Changes to a minibinder for a Clostridium IrrE N-terminal-like domain-containing protein

The target is an IrrE N-terminal-like domain-containing protein from Clostridium, possibly a single domain of it.

Target sequence: MTTYEMLLDEAYQLGLIVKEINLRTRKGRCVGNRIAIDKKIETAHEKACILREEIAHYLKTVGDISNQDIVNNRKQENIARSEVIRNCCNPDMIIDAVKNNLFHKYDIVDYLNITEELFDEAVEYYSRKVPQYTKDSITLYFNNQLYIFKEYIDYKN

Starting binder: GVKIEELPPELREILEPAAEYTKMFLDAGDNLLVLLGNGDVEIQVEAFKELLKDYNVEVRQDGPWIIIKLKPSN

Every structure and binding outcome here comes from prediction, and nothing has been measured.

What does p.Leu32His/p.Trp65Leu do to the starting binder? The modelled interface deteriorates sharply, so the start remains the baseline. There, the binder's strand residue Leu32 rests against target Tyr152 and Asp154, while its Trp65 covers target Phe103, Ile148 and Lys150. The candidate cannot be placed reliably on the target. Lost nonpolar surface is a plausible cause, though neither change is tested alone.

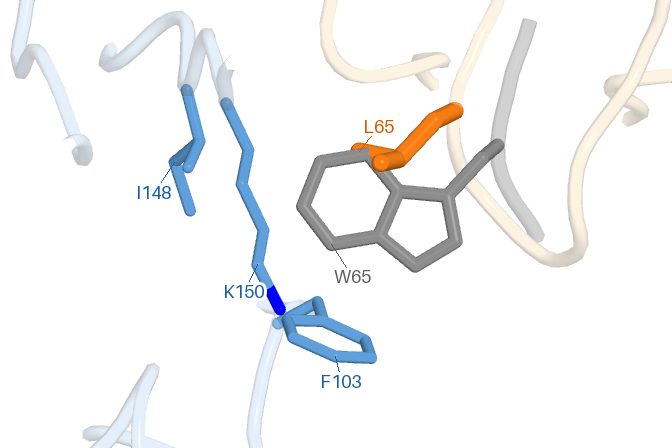
Binder change p.Trp65Leu is overlaid on the earlier pose beside target Phe103, Ile148 and Lys150, with the old side chain gray, the new one orange and target residues blue. Dashes in these pictures mark polar contacts in a single prediction; the description keeps to bonds found in a majority of the models.

How does p.Ile14Tyr/p.Val34Gln fare? The predicted effect is positive, and both changes enter the baseline. In the binder's first helix, Tyr14 keeps the packing and backbone hydrogen bond with target Tyr147 but gives up target Gln145. On the first strand, Gln34, like valine, pairs with the backbone of target Lys150 and lies against Lys150 and Tyr152. Binder Lys69 loses its salt bridge to target Asp154, so the contacts do not explain the gain.

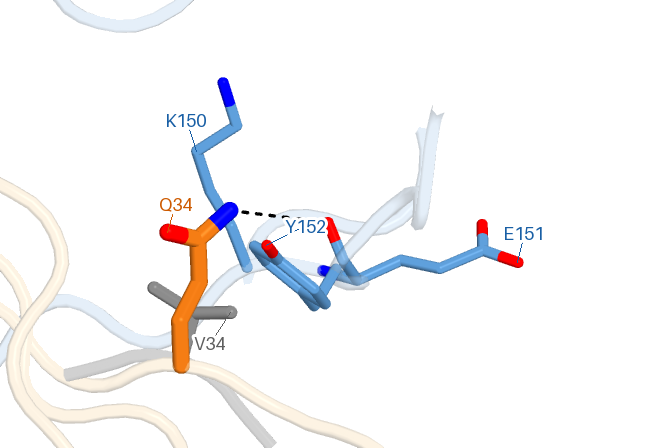
Binder change p.Val34Gln is shown with target Lys150, Glu151 and Tyr152.

What follows from p.Asp30Lys/p.Gln34Val? The modelled interface deteriorates, and the baseline stands. Unlike aspartate, the binder's loop residue Lys30 forms a salt bridge with target Glu151, and neighbouring Asn31 gains a backbone bond to target Tyr152. However, binder Val34 keeps only its backbone bond to target Lys150, and binder Arg60 and Ile67 let go of Tyr152. These losses may outweigh the new charge pair.

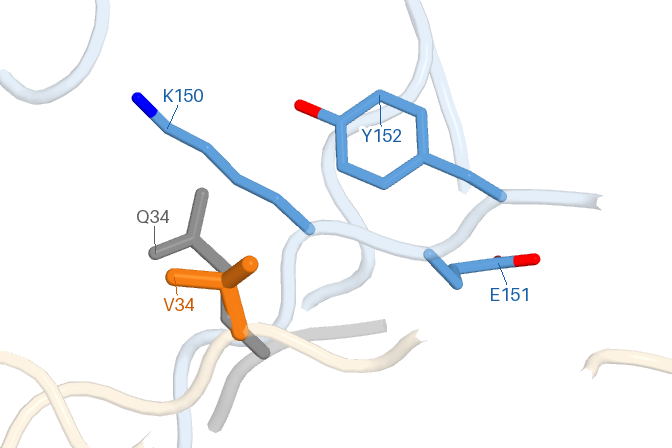
Binder change p.Gln34Val appears beside target Lys150, Glu151 and Tyr152.

What happens with p.Pro17Thr/p.Asp30Lys/p.Leu35Pro? The predicted effect is strongly negative, and nothing is kept. In the baseline, binder Pro17 meets target Tyr147, binder Leu35 meets target Phe149, and binder Asp30 has no lasting partner. No dependable binding arrangement emerges for the candidate. Proline restricts the backbone just after the first strand, but its part cannot be separated from the other changes.

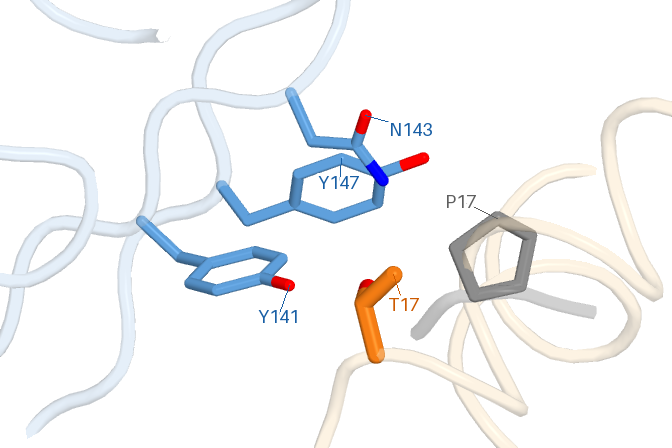
Binder change p.Pro17Thr is overlaid on the earlier pose near target Tyr141, Asn143 and Tyr147.

Where does p.Glu13Leu/p.Tyr21Ser/p.Leu33Glu lead? The modelled interface deteriorates greatly, leaving the baseline in place. Binder Glu13 only grazes target Tyr147, but binder Tyr21 lies against target Tyr141 and Phe149, and binder Leu33 also meets Phe149. The candidate's position is uncertain. Serine removes a ring and glutamate puts charge beside an aromatic surface, so either could undermine this patch.

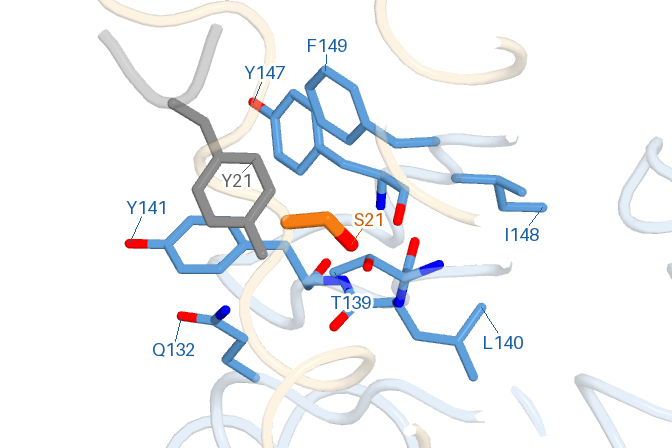
Binder change p.Tyr21Ser is overlaid on the earlier pose among target residues including Thr139, Tyr141 and Phe149.

What is the effect of p.Tyr14Phe/p.Asp62Tyr? It is predicted to be strongly negative, and the candidate is dropped. Binder Tyr14 sits against target Tyr147, while Asp62, on the binder's second strand, just brushes target Tyr152. Removing a hydroxyl from one and adding a ring at the other leaves no trustworthy placement. The old contacts do not reveal why.

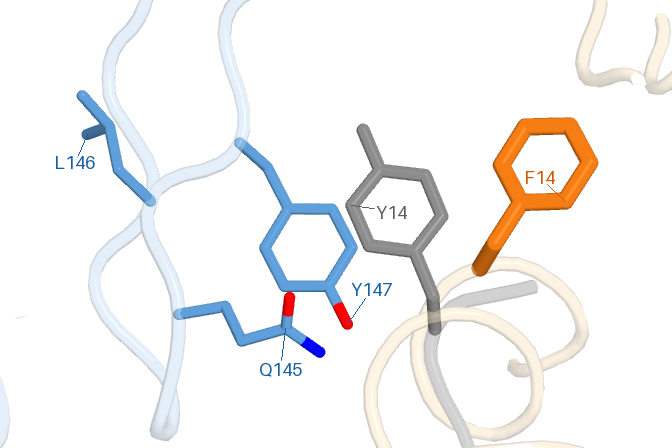
Binder change p.Tyr14Phe is overlaid on the earlier pose beside target Gln145, Leu146 and Tyr147.

How does p.Leu32Tyr/p.Trp65Gln/p.Ile67Met compare with the baseline? The modelled interface deteriorates, so none is retained. Binder Tyr32 only skims target Lys150, Glu151 and Tyr152, whereas leucine packs against Tyr152. On the binder's third strand, Gln65 keeps target Phe103 but loses the tryptophan's reach to Ile148 and Lys150, and binder Met67 loses target Tyr152. Thinner nonpolar packing probably contributes.

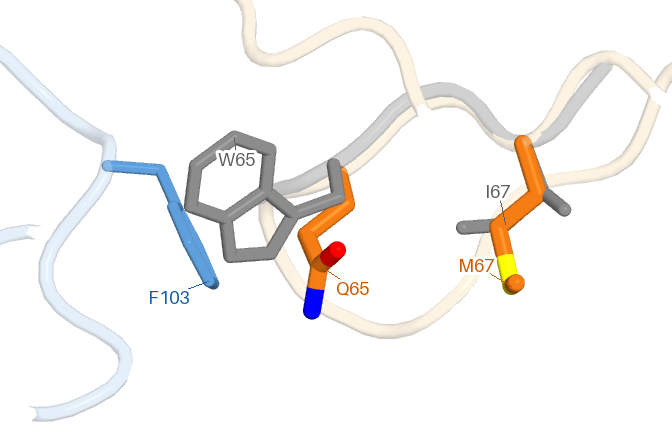
Binder changes p.Trp65Gln/p.Ile67Met are shown with target Phe103, the old binder overlaid on the new pose.

What about p.Gln34Val/p.Asp62Glu? The predicted effect is negative, and the baseline holds. Binder Val34 keeps the same partners as glutamine, and the longer binder Glu62 now packs against and hydrogen-bonds to target Tyr152. Binder Tyr21 also gains target Asn143, but binder Leu33 loses target Phe149. That loss may matter, although the contacts give no clear explanation.

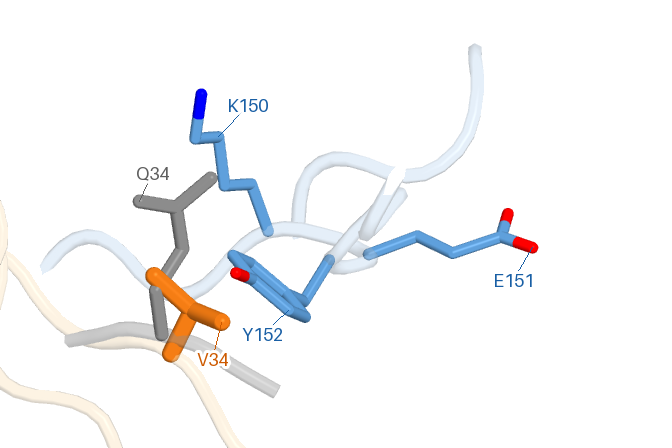
Target Lys150, Glu151 and Tyr152 are drawn with binder change p.Gln34Val.

What comes of p.Tyr14Glu/p.Gln34Tyr? The modelled interface deteriorates severely, and both are discarded. The first change swaps the binder ring beside target Tyr147 for a charge. The second puts a bulky ring where binder Gln34 lies along target Lys150 and Tyr152. Either might fit poorly, but the candidate's placement is too uncertain to tell.

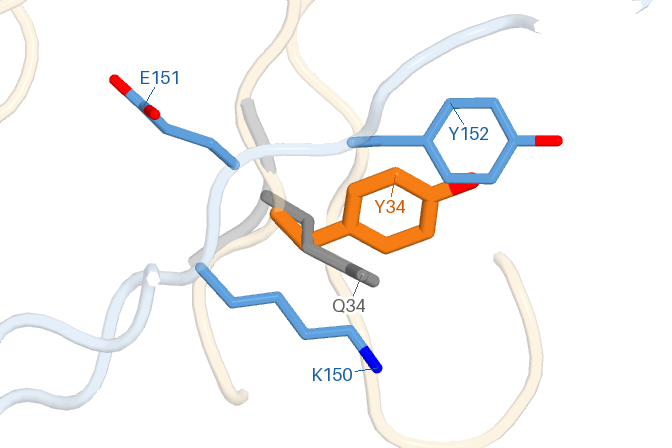
Binder change p.Gln34Tyr is shown near target Lys150, Glu151 and Tyr152.

How does the binder respond to p.Leu33Tyr/p.Leu35Pro? The predicted effect is negative, so the baseline keeps both leucines, which contact target Phe149. In the candidate, binder Tyr33 takes over Gln34's backbone bond to target Lys150, and binder Pro35 moves onto target Phe103 and Ile148. Binder Leu32 now meets Phe149, and binder Asn31 pairs with target Tyr152. This suggests that the strand slips by one residue along the target. Binder Tyr14 also loses its backbone bond to target Tyr147, though the cause of the setback is unclear.

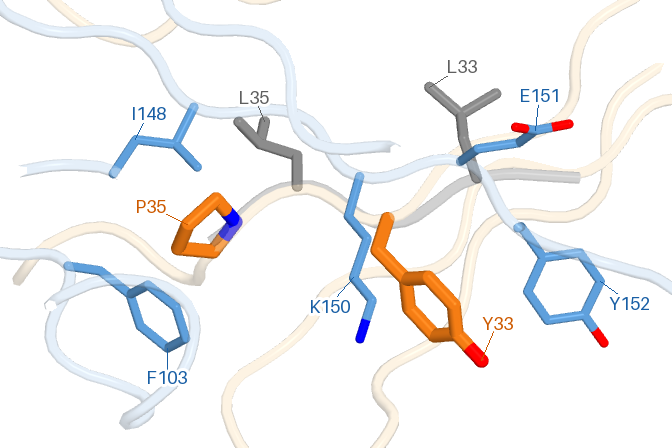
Binder changes p.Leu33Tyr/p.Leu35Pro appear with target Phe103, Ile148, Lys150 and Tyr152, the old binder overlaid on the new pose.

What does p.Ala18Val/p.Leu33Glu bring? A large negative effect is predicted, and the baseline stays. The binder's helix residue Ala18 fits against target Tyr147, and its Leu33 against target Phe149. With both changed, no reliable complex is predicted. Valine may crowd the helix contact, and glutamate may again be ill suited to a nonpolar surface.

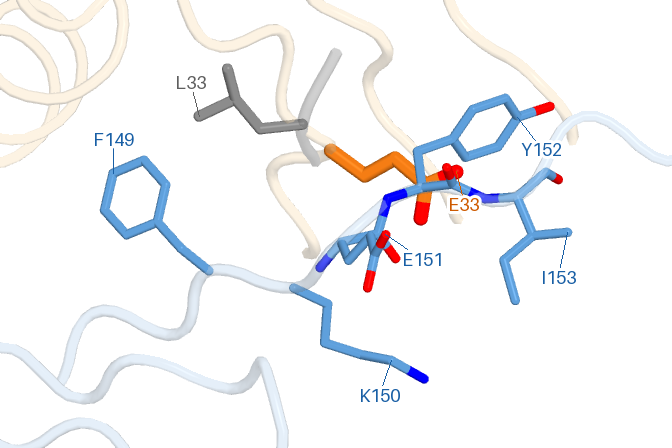
Binder change p.Leu33Glu is overlaid on the earlier pose beside target Phe149 through Ile153.

What results from p.Glu6Asp/p.Gln34Ile? The modelled interface deteriorates steeply, and neither change is kept. Binder loop position 6 has no stable target contact with either residue. Binder Ile34 retains target Lys150 and Tyr152, yet binder Leu33 loses target Phe149 and binder Arg60 loses its hydrogen bond to Tyr152. Isoleucine, like valine, branches close to the backbone and may seat the strand differently, but the contacts hardly explain so large a decline.

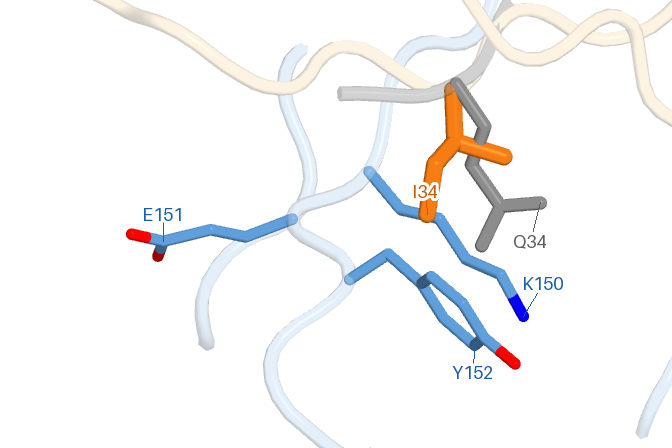
Binder change p.Gln34Ile is drawn beside target Lys150, Glu151 and Tyr152.

How does p.Tyr14Met/p.Arg60Val turn out? The predicted effect is negative, and the baseline is unchanged. Binder Met14 keeps the backbone bond to target Tyr147 but packs against target Gln145 instead. On the binder's second strand, Val60 cannot supply arginine's hydrogen bond to target Tyr152. Binder Phe25 also leaves target Thr139 and Phe149, so the cost may be spread over helix and sheet.

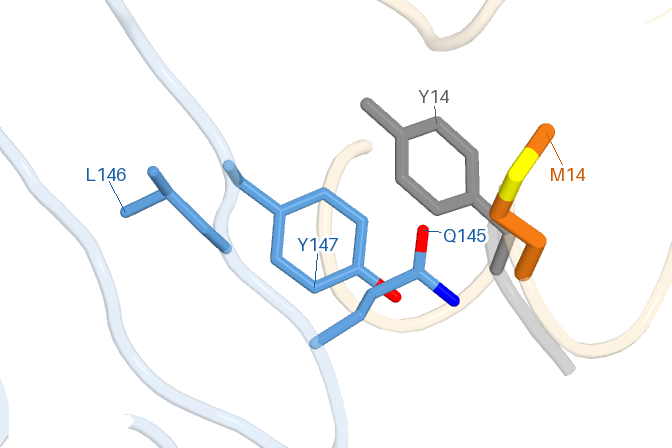
Binder change p.Tyr14Met appears with target Gln145, Leu146 and Tyr147.

What happens with p.Pro17Thr/p.Leu35Pro/p.Ile67Leu? The modelled interface improves greatly, and this candidate becomes the baseline. Binder Thr17 and Leu67 keep their predecessors' partners, target Tyr147 and Tyr152 respectively. Binder Pro35 trades target Phe149 for Phe103 and Ile148, a nonpolar patch that plausibly suits its compact ring. Binder Leu32 takes up Phe149, and binder Asn31 bonds to the backbone of Tyr152, while binder Tyr14 loses its backbone bond. A similar shift accompanies the decline with p.Leu33Tyr/p.Leu35Pro, and Thr17 with Pro35 fares badly alongside Lys30 and Ile67. The benefit therefore seems to depend on the combination, perhaps with Leu67 accommodating the shifted strand.

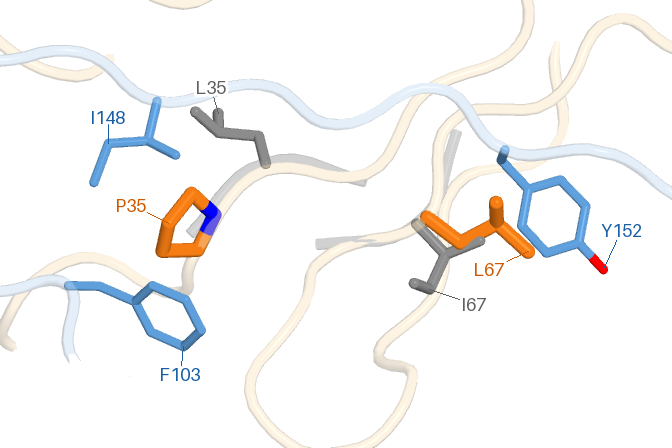
Binder changes p.Leu35Pro/p.Ile67Leu are shown with target Phe103, Ile148 and Tyr152, the old binder overlaid on the new pose.

What does p.Asp30Lys/p.Leu36Pro do? Its predicted effect is positive, and both loop changes join the baseline. Binder Lys30 lies against target Glu151, where aspartate has no regular contact. Binder Pro36 only brushes target His104, giving up leucine's backbone hydrogen bond. A positive charge near Glu151 may help, but Lys30 also appears in two losing candidates, so any benefit seems to depend on its surroundings.

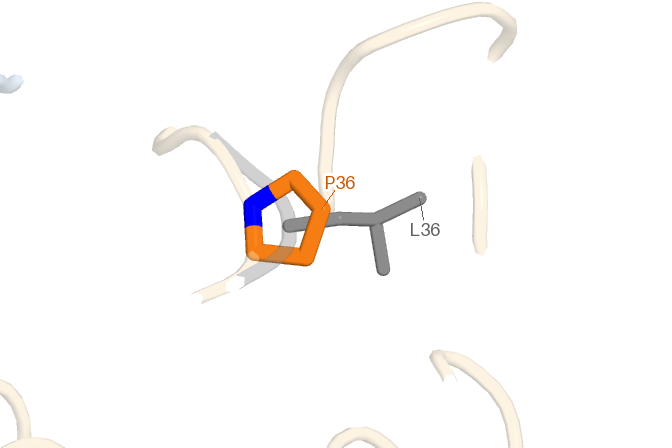
Binder change p.Leu36Pro is shown with no target residue near enough to draw.

How does p.Pro35Trp/p.Pro36Tyr/p.Pro64Trp fare? The modelled interface deteriorates sharply, and the prolines stay. Binder Trp35 leaves target Phe103 and spreads over Tyr141, Ile148 and Phe149. Binder Tyr36 reaches target Phe103 and His104 and bonds to the Ile148 backbone, while binder Trp64 only grazes Phe103, which proline packs against. Despite further new polar contacts, binder Ala18, Tyr21 and Phe25 lose target Tyr147, Phe149 and Thr139 respectively. The large rings may be displacing the helix.

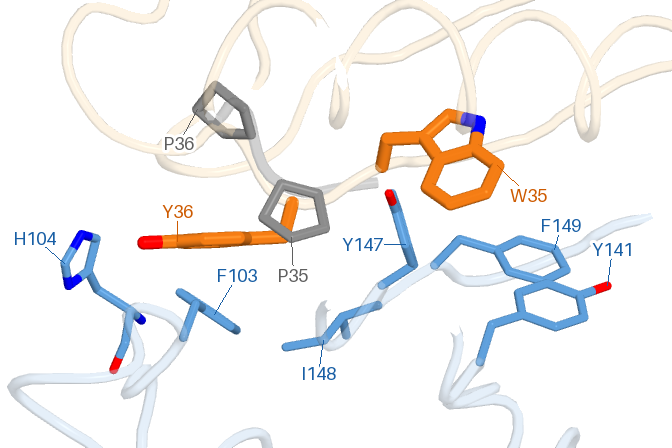
Binder changes p.Pro35Trp/p.Pro36Tyr appear among target residues including Phe103, His104, Tyr141, Ile148 and Phe149.

Which design is best overall? It carries p.Ile14Tyr/p.Pro17Thr/p.Asp30Lys/p.Val34Gln/p.Leu35Pro/p.Leu36Pro/p.Ile67Leu, and its confidently modelled interface is far better than the start's.

Final binder: GVKIEELPPELREYLETAAEYTKMFLDAGKNLLQPPGNGDVEIQVEAFKELLKDYNVEVRQDGPWILIKLKPSN

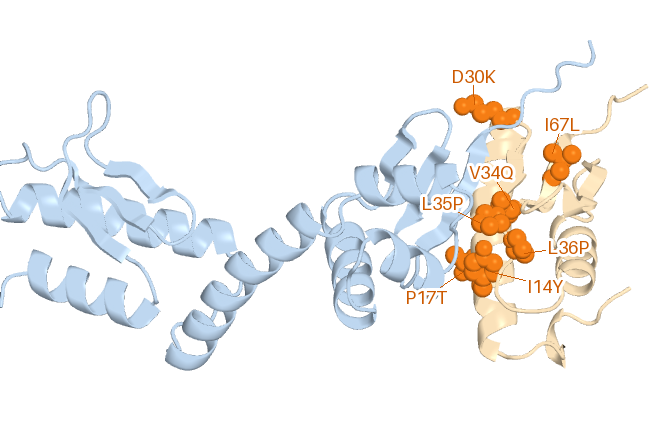
The whole final complex shows the target in pale blue and the binder in pale orange, with side chains that differ from the start as orange spheres.

What does this target want from a binder? The predictions favor a helix that covers its aromatic surface, with binder Tyr14, Thr17 and a small Ala18 against target Tyr147, and the rings of binder Tyr21 and Phe25 over target Tyr141 and Phe149. They also favor backbone pairing, from binder Asn31 and Leu33 to target Tyr152 and Lys150 respectively, with binder Leu32 and Gln34 against Phe149. Compact binder prolines at 35 and 64 and the broad Trp65 gather around target Phe103, while binder Leu67 meets Tyr152. Binder Lys30 and Lys69 offer positive charge to target Glu151 and Asp154.

What should a binder avoid? The predictions disfavor candidates with glutamate at binder position 33, replacements for Tyr14 or Gln34, smaller side chains at 21 or 65, or large rings across 35, 36 and 64. Because every change is tried in company, these preferences apply most securely to the combinations described.